Reading a nanobody interface on a BrnT family toxin

The starting design is a nanobody modelled with its three binding loops and part of its framework against a largely hydrophobic patch of the target, a BrnT family toxin from Burkholderiales. Every structure and binding outcome here comes from computer prediction, and none from an assay.

Target sequence: MPIWDEPKRRENIRKHGYDFPGCERIFDGPVWVYEDKRVAYGELRLCAVGWFQGQVMHMTYTEREDDFQVISLREAEKYEVSKFFQEVPY

Starting nanobody: QVQLVESGGGLVQAGGSLRLSCAASGSTDSILFMGWYRQAPGKERELVAAIMIRDGDAYYADSVKGRFTISRDNAKNTVYLQMNSLKPEDTAVYYCAAFALGADGFYWGQGTQVTVSS

Predicted complex (target, then binder):
Amino acid sequence: MPIWDEPKRRENIRKHGYDFPGCERIFDGPVWVYEDKRVAYGELRLCAVGWFQGQVMHMTYTEREDDFQVISLREAEKYEVSKFFQEVPY
Amino acid sequence: QVQLVESGGGLVQAGGSLRLSCAASGSTDSILFMGWYRQAPGKERELVAAIMIRDGDAYYADSVKGRFTISRDNAKNTVYLQMNSLKPEDTAVYYCAAFALGADGFYWGQGTQVTVSS
Repeated sequence: MPIWDEPKRRENIRKHGYDFPGCERIFDGPVWVYEDKRVAYGELRLCAVGWFQGQVMHMTYTEREDDFQVISLREAEKYEVSKFFQEVPY
Repeated sequence: QVQLVESGGGLVQAGGSLRLSCAASGSTDSILFMGWYRQAPGKERELVAAIMIRDGDAYYADSVKGRFTISRDNAKNTVYLQMNSLKPEDTAVYYCAAFALGADGFYWGQGTQVTVSS
């Protein structure tokens, strides 16, 4: 089940136009998952690139025991779509 | 619910050309993207080219940019791979792939052999 920080949810809607509820559907089809190395942490951040809401989307998240915390959700950039096609054929 | 049938493979001399076709049938209205992947003996399957069916945006592996062109004919539910300036390293089985809305994964064709002799 996805969980989130409410200020992050509101910021994501304002910046990208996408809300977090239902984001777990990105895992219903082909998905490319990789570690997000752009972030100083304390915890592992992951990125998923997959089909969601009519296009190839990019989601940043952190895994939790039975849940995941979604941090951002946006349209994938062209290079991310290219990587999705390269990585997902299985 | 989607079936893919490839054609156009064969034997060709280096520097030559081939055109692959992939016809989709079944529940084709839901296809979102199609593409070509290839696998040479002893190697992993790799992307060659992909195309978004609705807008025609195309994506290519670096190894084929400038030599191969993917295109579509939406009326026939068919994508094509025009392969020019073929090299022996292009030798592989070429597979058509499609992703459809609601599917668990990609649909795959049976593959067509392309052999480029030096």

Residues are numbered sequentially along each chain, without an antibody numbering scheme. The target's helical Phe85 is surrounded by binder Phe33 in CDR1, Ala50, Met52 and Tyr59 in CDR2, and framework Leu47, while binder Tyr37 hydrogen bonds to its backbone. Binder Leu32, Met52 and Phe99 cover the target's Trp51, on a strand. In CDR3, Phe99 and Phe106 meet the target's loop residue Pro30, and framework Arg45 and Trp108 reach the target's tail.

Each mutant edits the incumbent, the best nanobody so far, and is compared with it.

Problem: Does alanine 50 to tyrosine do anything to predicted binding?

Solution: Yes, it weakens it greatly. Ala50 sets a single methyl group against target Phe85, and with tyrosine there the model finds no convincing pose. A large, rigid ring probably cannot fit among the side chains already present. The incumbent stays.

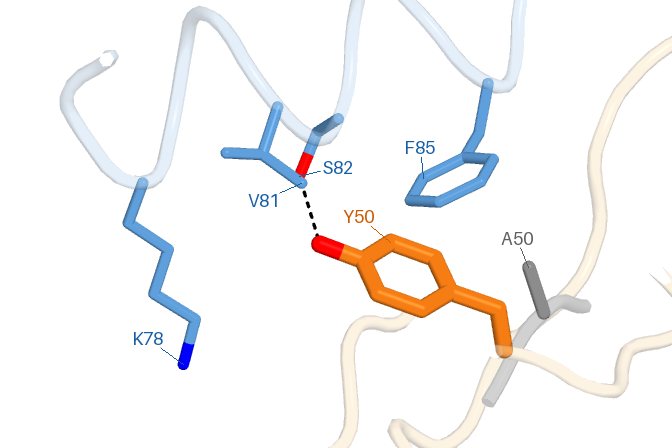
Alanine 50 to tyrosine near target Val81 and Phe85, with the old side chain gray, the new one orange and target residues blue. Only one of the repeated predictions is pictured each time, with dashes for its possible hydrogen bonds; only those that persist from model to model count as bonds in the text.

Problem: Assess whether alanine 50 to arginine, with tyrosine 59 to serine, damages predicted binding.

Solution: It does, severely, and the placement becomes uncertain. Tyr59 lies along the target helix, touching Lys78, Val81, Ser82 and Phe85, a span too long for serine. Arginine also brings a charge toward the nonpolar Phe85. Either could be responsible, and both are dropped.

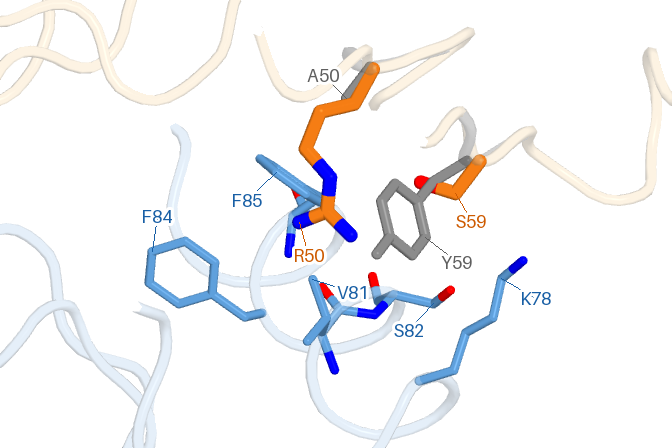
Alanine 50 to arginine and tyrosine 59 to serine, laid onto the incumbent's pose near target Lys78, Val81, Ser82 and Phe85.

Problem: Do alanine 50 to isoleucine and tyrosine 59 to threonine reduce the modelled affinity?

Solution: Yes, they reduce it. No reliable pose remains to inspect. Isoleucine may be too wide near the backbone for the space beside target Phe85, or threonine too short to cover the helix. Neither is kept.

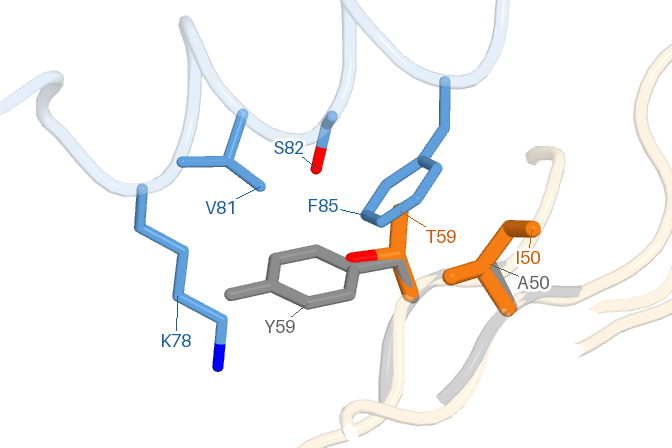
Alanine 50 to isoleucine and tyrosine 59 to threonine, overlaid on the incumbent's pose beside target Val81 and Phe85.

Problem: Before ordering alanine 58 to glutamate with phenylalanine 106 to isoleucine, would you expect them to hurt binding?

Solution: No, they are predicted to help, and this mutant becomes the incumbent. Ile106 keeps the contact with target Pro30 but gives up Val88. In CDR2, Glu58 only grazes target Lys78, as alanine did. Their opposite charges might attract, but the contacts neither explain the gain nor show which edit supplies it.

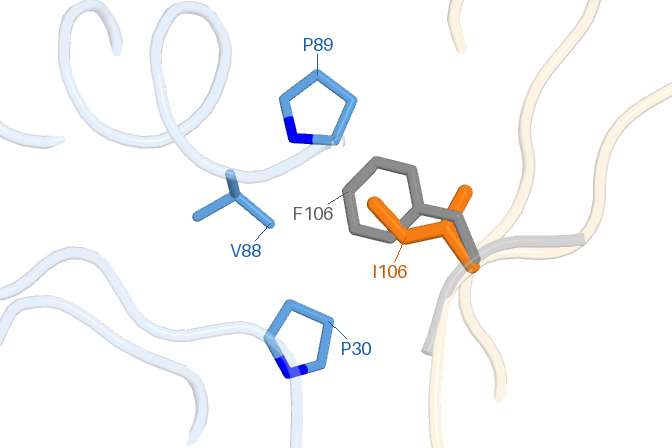
Phenylalanine 106 to isoleucine beside target Pro30, Val88 and Pro89.

Problem: Is the mutant with phenylalanine 33 to tyrosine and phenylalanine 99 to leucine a stronger predicted binder?

Solution: No, it is much weaker, with no trustworthy pose. In the incumbent, Phe33 meets target Phe84 and Phe85, while Phe99 covers target Gly29, Pro30 and Trp51. Adding a hydroxyl to one ring and removing the other may disrupt this nonpolar cluster. Both phenylalanines stay.

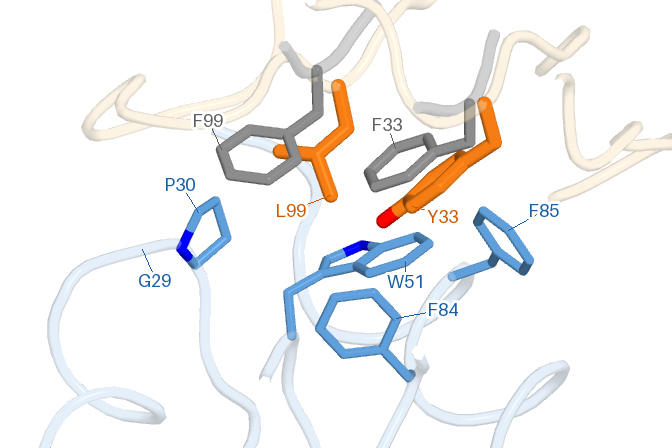
Phenylalanine 33 to tyrosine and phenylalanine 99 to leucine among target Pro30, Trp51, Phe84 and Phe85.

Problem: Does methionine 52 to isoleucine make any difference to computed binding?

Solution: Yes, it strengthens it, and Ile52 joins the incumbent. Both side chains rest on target Trp51 and Phe85, so the contacts alone do not explain the gain. The stiffer, branched isoleucine may fit those rings with less flexibility to lose on binding.

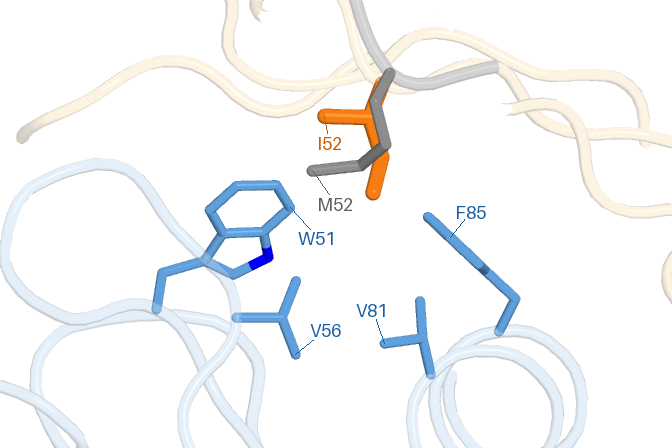
Methionine 52 to isoleucine near target Trp51, Val56, Val81 and Phe85.

Problem: Assess whether leucine 32 to phenylalanine, with tyrosine 59 to alanine, harms predicted binding.

Solution: It does; binding suffers badly. Phe32 keeps target Trp51 and adds Pro30, but Ala59 retains only target Phe85, abandoning Lys78, Val81 and Ser82. Binder Phe33 also loses a contact with target Trp51. Uncovering the helix is a plausible cause, though the edits are not separated. The mutant is discarded.

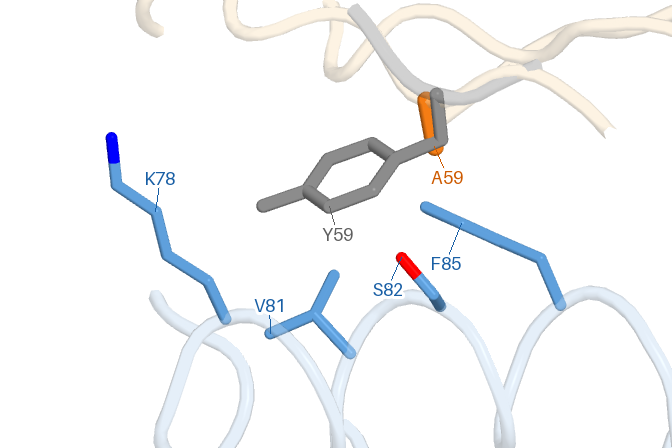
Tyrosine 59 to alanine against target Lys78, Val81, Ser82 and Phe85.

Problem: Do isoleucine 52 to tyrosine and isoleucine 106 to threonine lower the predicted affinity?

Solution: Yes, sharply, and the model cannot place the mutant with confidence. Tyrosine may crowd target Trp51 and Phe85, where Ile52 fits, while threonine offers a polar hydroxyl to the nonpolar target Pro30. Both isoleucines remain.

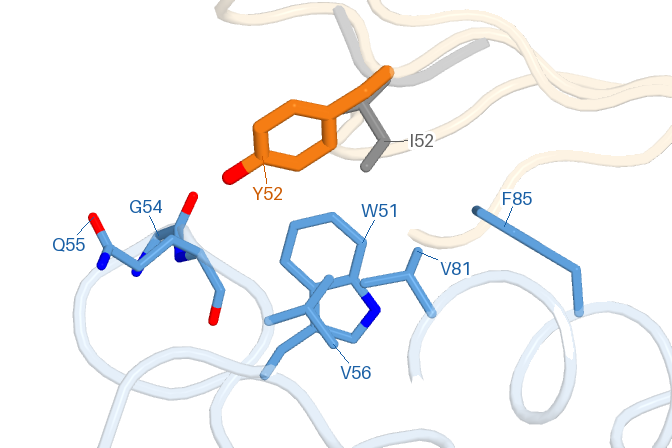
Isoleucine 52 to tyrosine, laid onto the incumbent's pose near target Trp51, Val56 and Phe85.

Problem: Before isoleucine 106 to leucine goes on an order sheet, is it expected to hurt binding?

Solution: Yes, predicted binding suffers, so Ile106 stays. Isoleucine sits firmly on target Pro30, whereas leucine only brushes Pro30, Val88 and Tyr90. The two are isomers, which suggests that the position of the branch matters here as well as hydrophobicity.

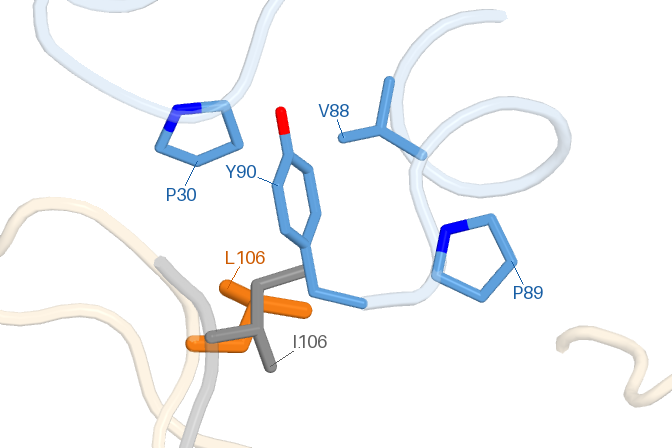
Isoleucine 106 to leucine beside target Pro30, Val88, Pro89 and Tyr90.

Problem: Is the mutant with isoleucine 52 to tryptophan and tyrosine 59 to isoleucine modelled as a stronger binder?

Solution: No, it is far weaker and has no dependable pose. Tryptophan may overfill the space by target Trp51 and Phe85, and isoleucine lacks tyrosine's reach along the helix. The incumbent is unchanged.

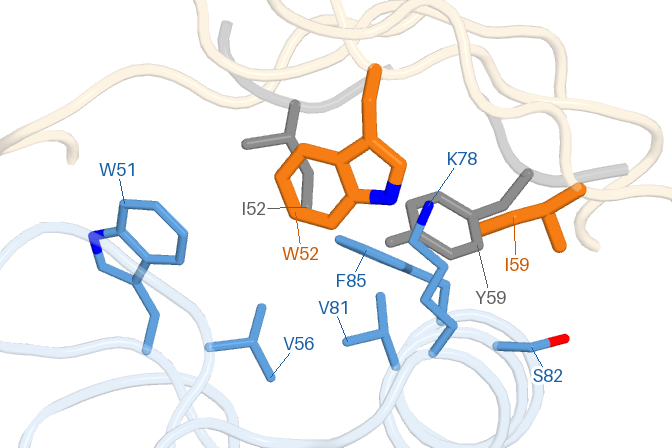
Isoleucine 52 to tryptophan and tyrosine 59 to isoleucine near target Trp51, Lys78, Val81 and Phe85.

Problem: Do phenylalanine 33 to alanine and alanine 50 to methionine do anything to predicted binding?

Solution: Yes, they strengthen it, and both are carried forward. Ala33 still touches target Trp51 and Phe85 but releases Phe84, and Met50 lies on Phe85. Binder Phe99 now reaches target Phe84 and Phe85 too. Removing the ring at 33 probably makes room for Phe99 and the flexible methionine. The earlier enlargements at 50 all had that ring in place, so the gain can only be credited to the pair.

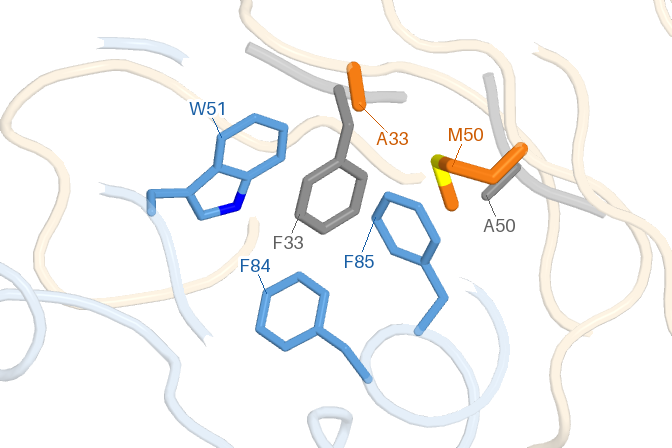
Phenylalanine 33 to alanine and alanine 50 to methionine by target Trp51, Phe84 and Phe85.

Problem: Assess whether phenylalanine 99 to leucine, on its own, damages computed binding.

Solution: It does, and Phe99 is retained. Its ring spans target Pro30, Trp51, Phe84, Phe85 and Val88, while leucine holds only the two phenylalanines. Binder Ile52 picks up target Trp51, apparently too little to compensate. This hollow seems to need the breadth of a ring.

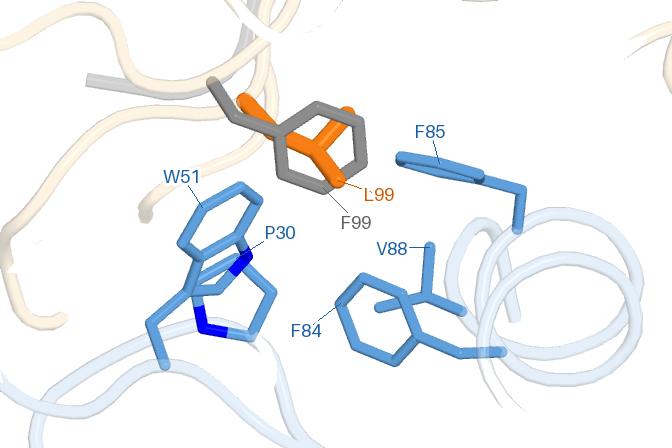
Phenylalanine 99 to leucine among target Pro30, Trp51, Phe84, Phe85 and Val88.

Problem: Does glycine 105 to glutamate reduce the predicted affinity?

Solution: No, it leaves it about as is, and the incumbent keeps Gly105. Either residue at this CDR3 position merely skims target Pro30, so the charge probably stays in solvent. Binder Ile106, whose contacts vary between models, regains target Pro30 without a clear benefit.

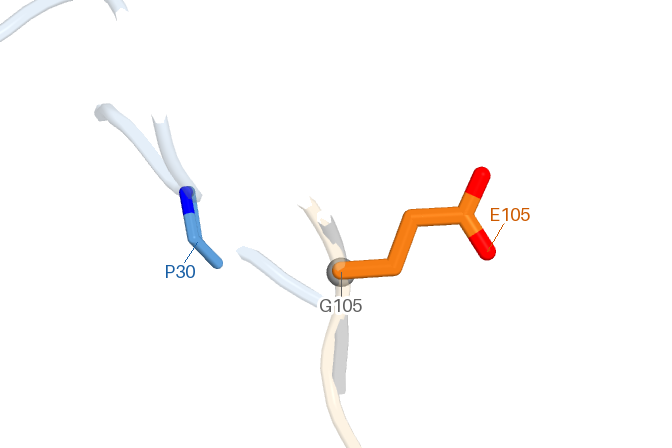
Glycine 105 to glutamate beside target Pro30.

Problem: Would isoleucine 52 to leucine with isoleucine 106 to tyrosine, if ordered, be expected to hurt binding?

Solution: Yes, predicted binding suffers greatly. Leu52 adds target Trp51 to its contact with Phe85, and position 106 trades target Val88 for Pro30. Elsewhere, binder Ala33 loses target Phe85, and binder Phe99 loses both Phe84 and Phe85. One or both edits appear to unseat the center of the interface, and neither is kept.

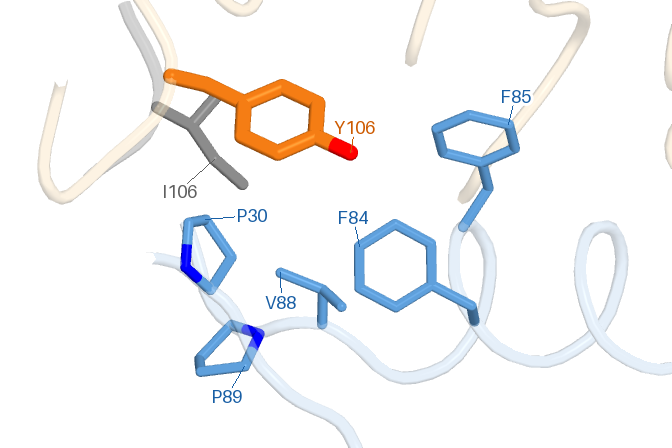
Isoleucine 106 to tyrosine near target Pro30, Phe84, Phe85 and Val88.

Problem: Is the tyrosine 59 to leucine mutant a stronger predicted binder?

Solution: No, it is weaker, so Tyr59 stays. Leucine keeps target Lys78, Val81 and Phe85 but misses Ser82. Binder Phe99 slips off target Pro30 and Phe84, although Ile106 gains Pro30. Tyrosine's long, flat side chain may steady the whole pose, which fits the predicted losses in every mutant that replaces it.

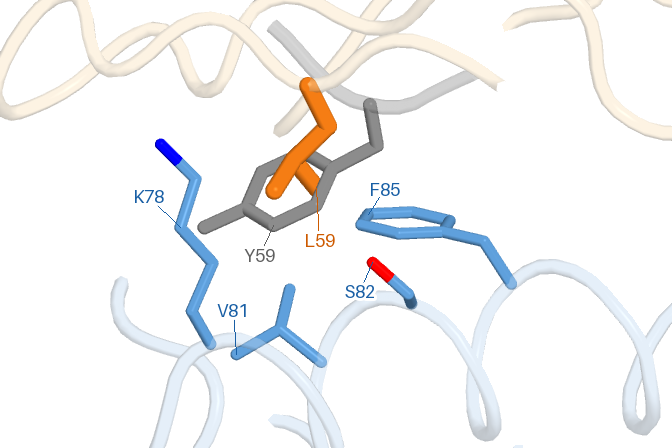
Tyrosine 59 to leucine along target Lys78, Val81, Ser82 and Phe85.

Problem: Do leucine 101 to glutamate and aspartate 104 to serine change modelled binding at all?

Solution: Yes, they strengthen it, giving a new incumbent. Both lie in CDR3. Leu101 has no lasting target contact, and Glu101 just brushes target Gly54. Asp104 grazes target Asp28, while Ser104 lightly meets Asp28, Gly29 and Pro30, and binder Ile106 settles on target Pro30. Removing a negative charge near Asp28 may relieve repulsion, but such faint contacts cannot establish which edit helps.

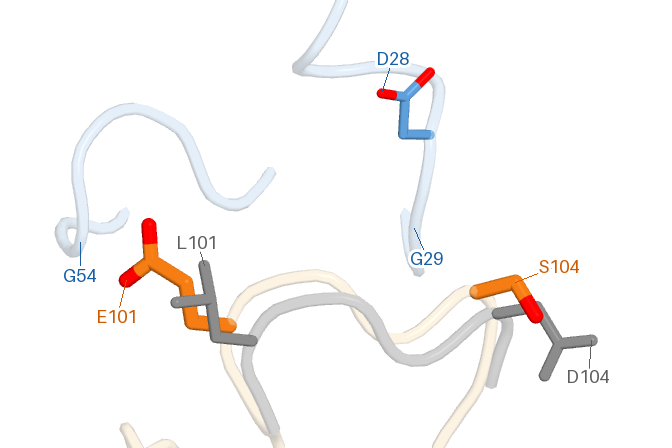
Leucine 101 to glutamate and aspartate 104 to serine near target Asp28, Gly29 and Gly54.

Problem: Assess whether arginine 54 to glutamine damages predicted binding.

Solution: It doesn't; binding is about the same. Binder Arg54, in CDR2, lies against target Gln55 and hydrogen bonds to it, whereas glutamine only skims target Gly54. That bond seems to add little, perhaps because water competes for it. The incumbent keeps its arginine.

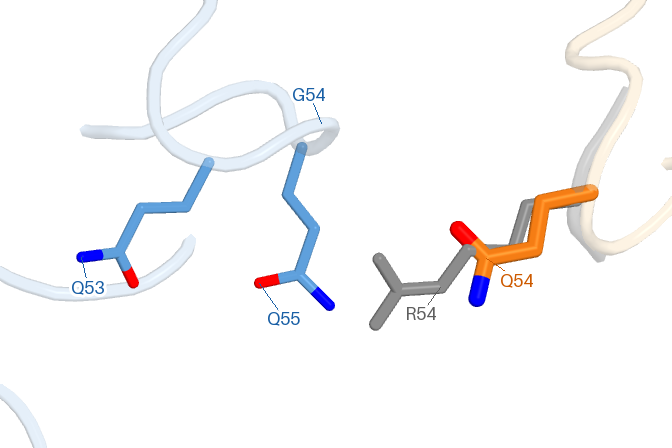
Binder arginine 54 to glutamine beside target Gln53, Gly54 and Gln55.

The best design overall is this last incumbent, carrying Ala33, Met50, Ile52, Glu58, Glu101, Ser104 and Ile106. It is predicted to bind far better than the start, with a confidently modelled interface.

Final nanobody: QVQLVESGGGLVQAGGSLRLSCAASGSTDSILAMGWYRQAPGKERELVAMIIIRDGDEYYADSVKGRFTISRDNAKNTVYLQMNSLKPEDTAVYYCAAFAEGASGIYWGQGTQVTVSS

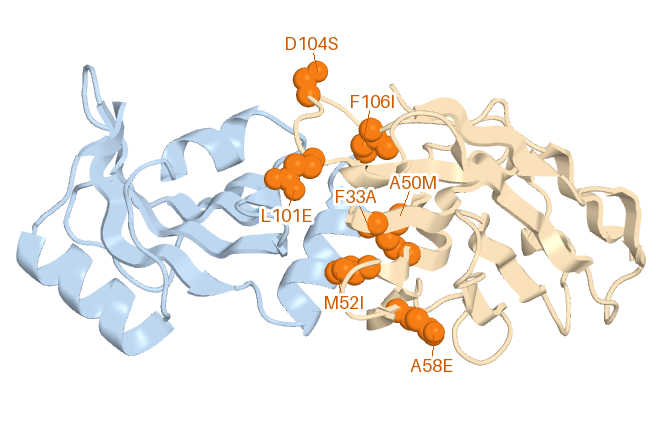
The final complex, with the target pale blue, the binder pale orange and the side chains that differ from the start as orange spheres.

The predictions favor a closely fitted nonpolar surface over the target's Phe85, Trp51, Phe84 and Pro30. On the binder, that means phenylalanine at 99 to span them, tyrosine at 59 along the helix, isoleucine at 52 and 106, and small Ala33 paired with flexible Met50. Binder Leu32 covers target Trp51, while framework Tyr37, Leu47 and Trp108, never edited, hold the end of the target's helix and its tail.

At the rim, the predictions tolerate glutamine at binder position 54 and glutamate at 105, and favor Ser104 together with Glu101. They argue against shortening Tyr59, using leucine at 99 or 106, and putting tyrosine at 50 while Phe33 is present. Large rings at 52 also look unpromising, though they appear only alongside other edits.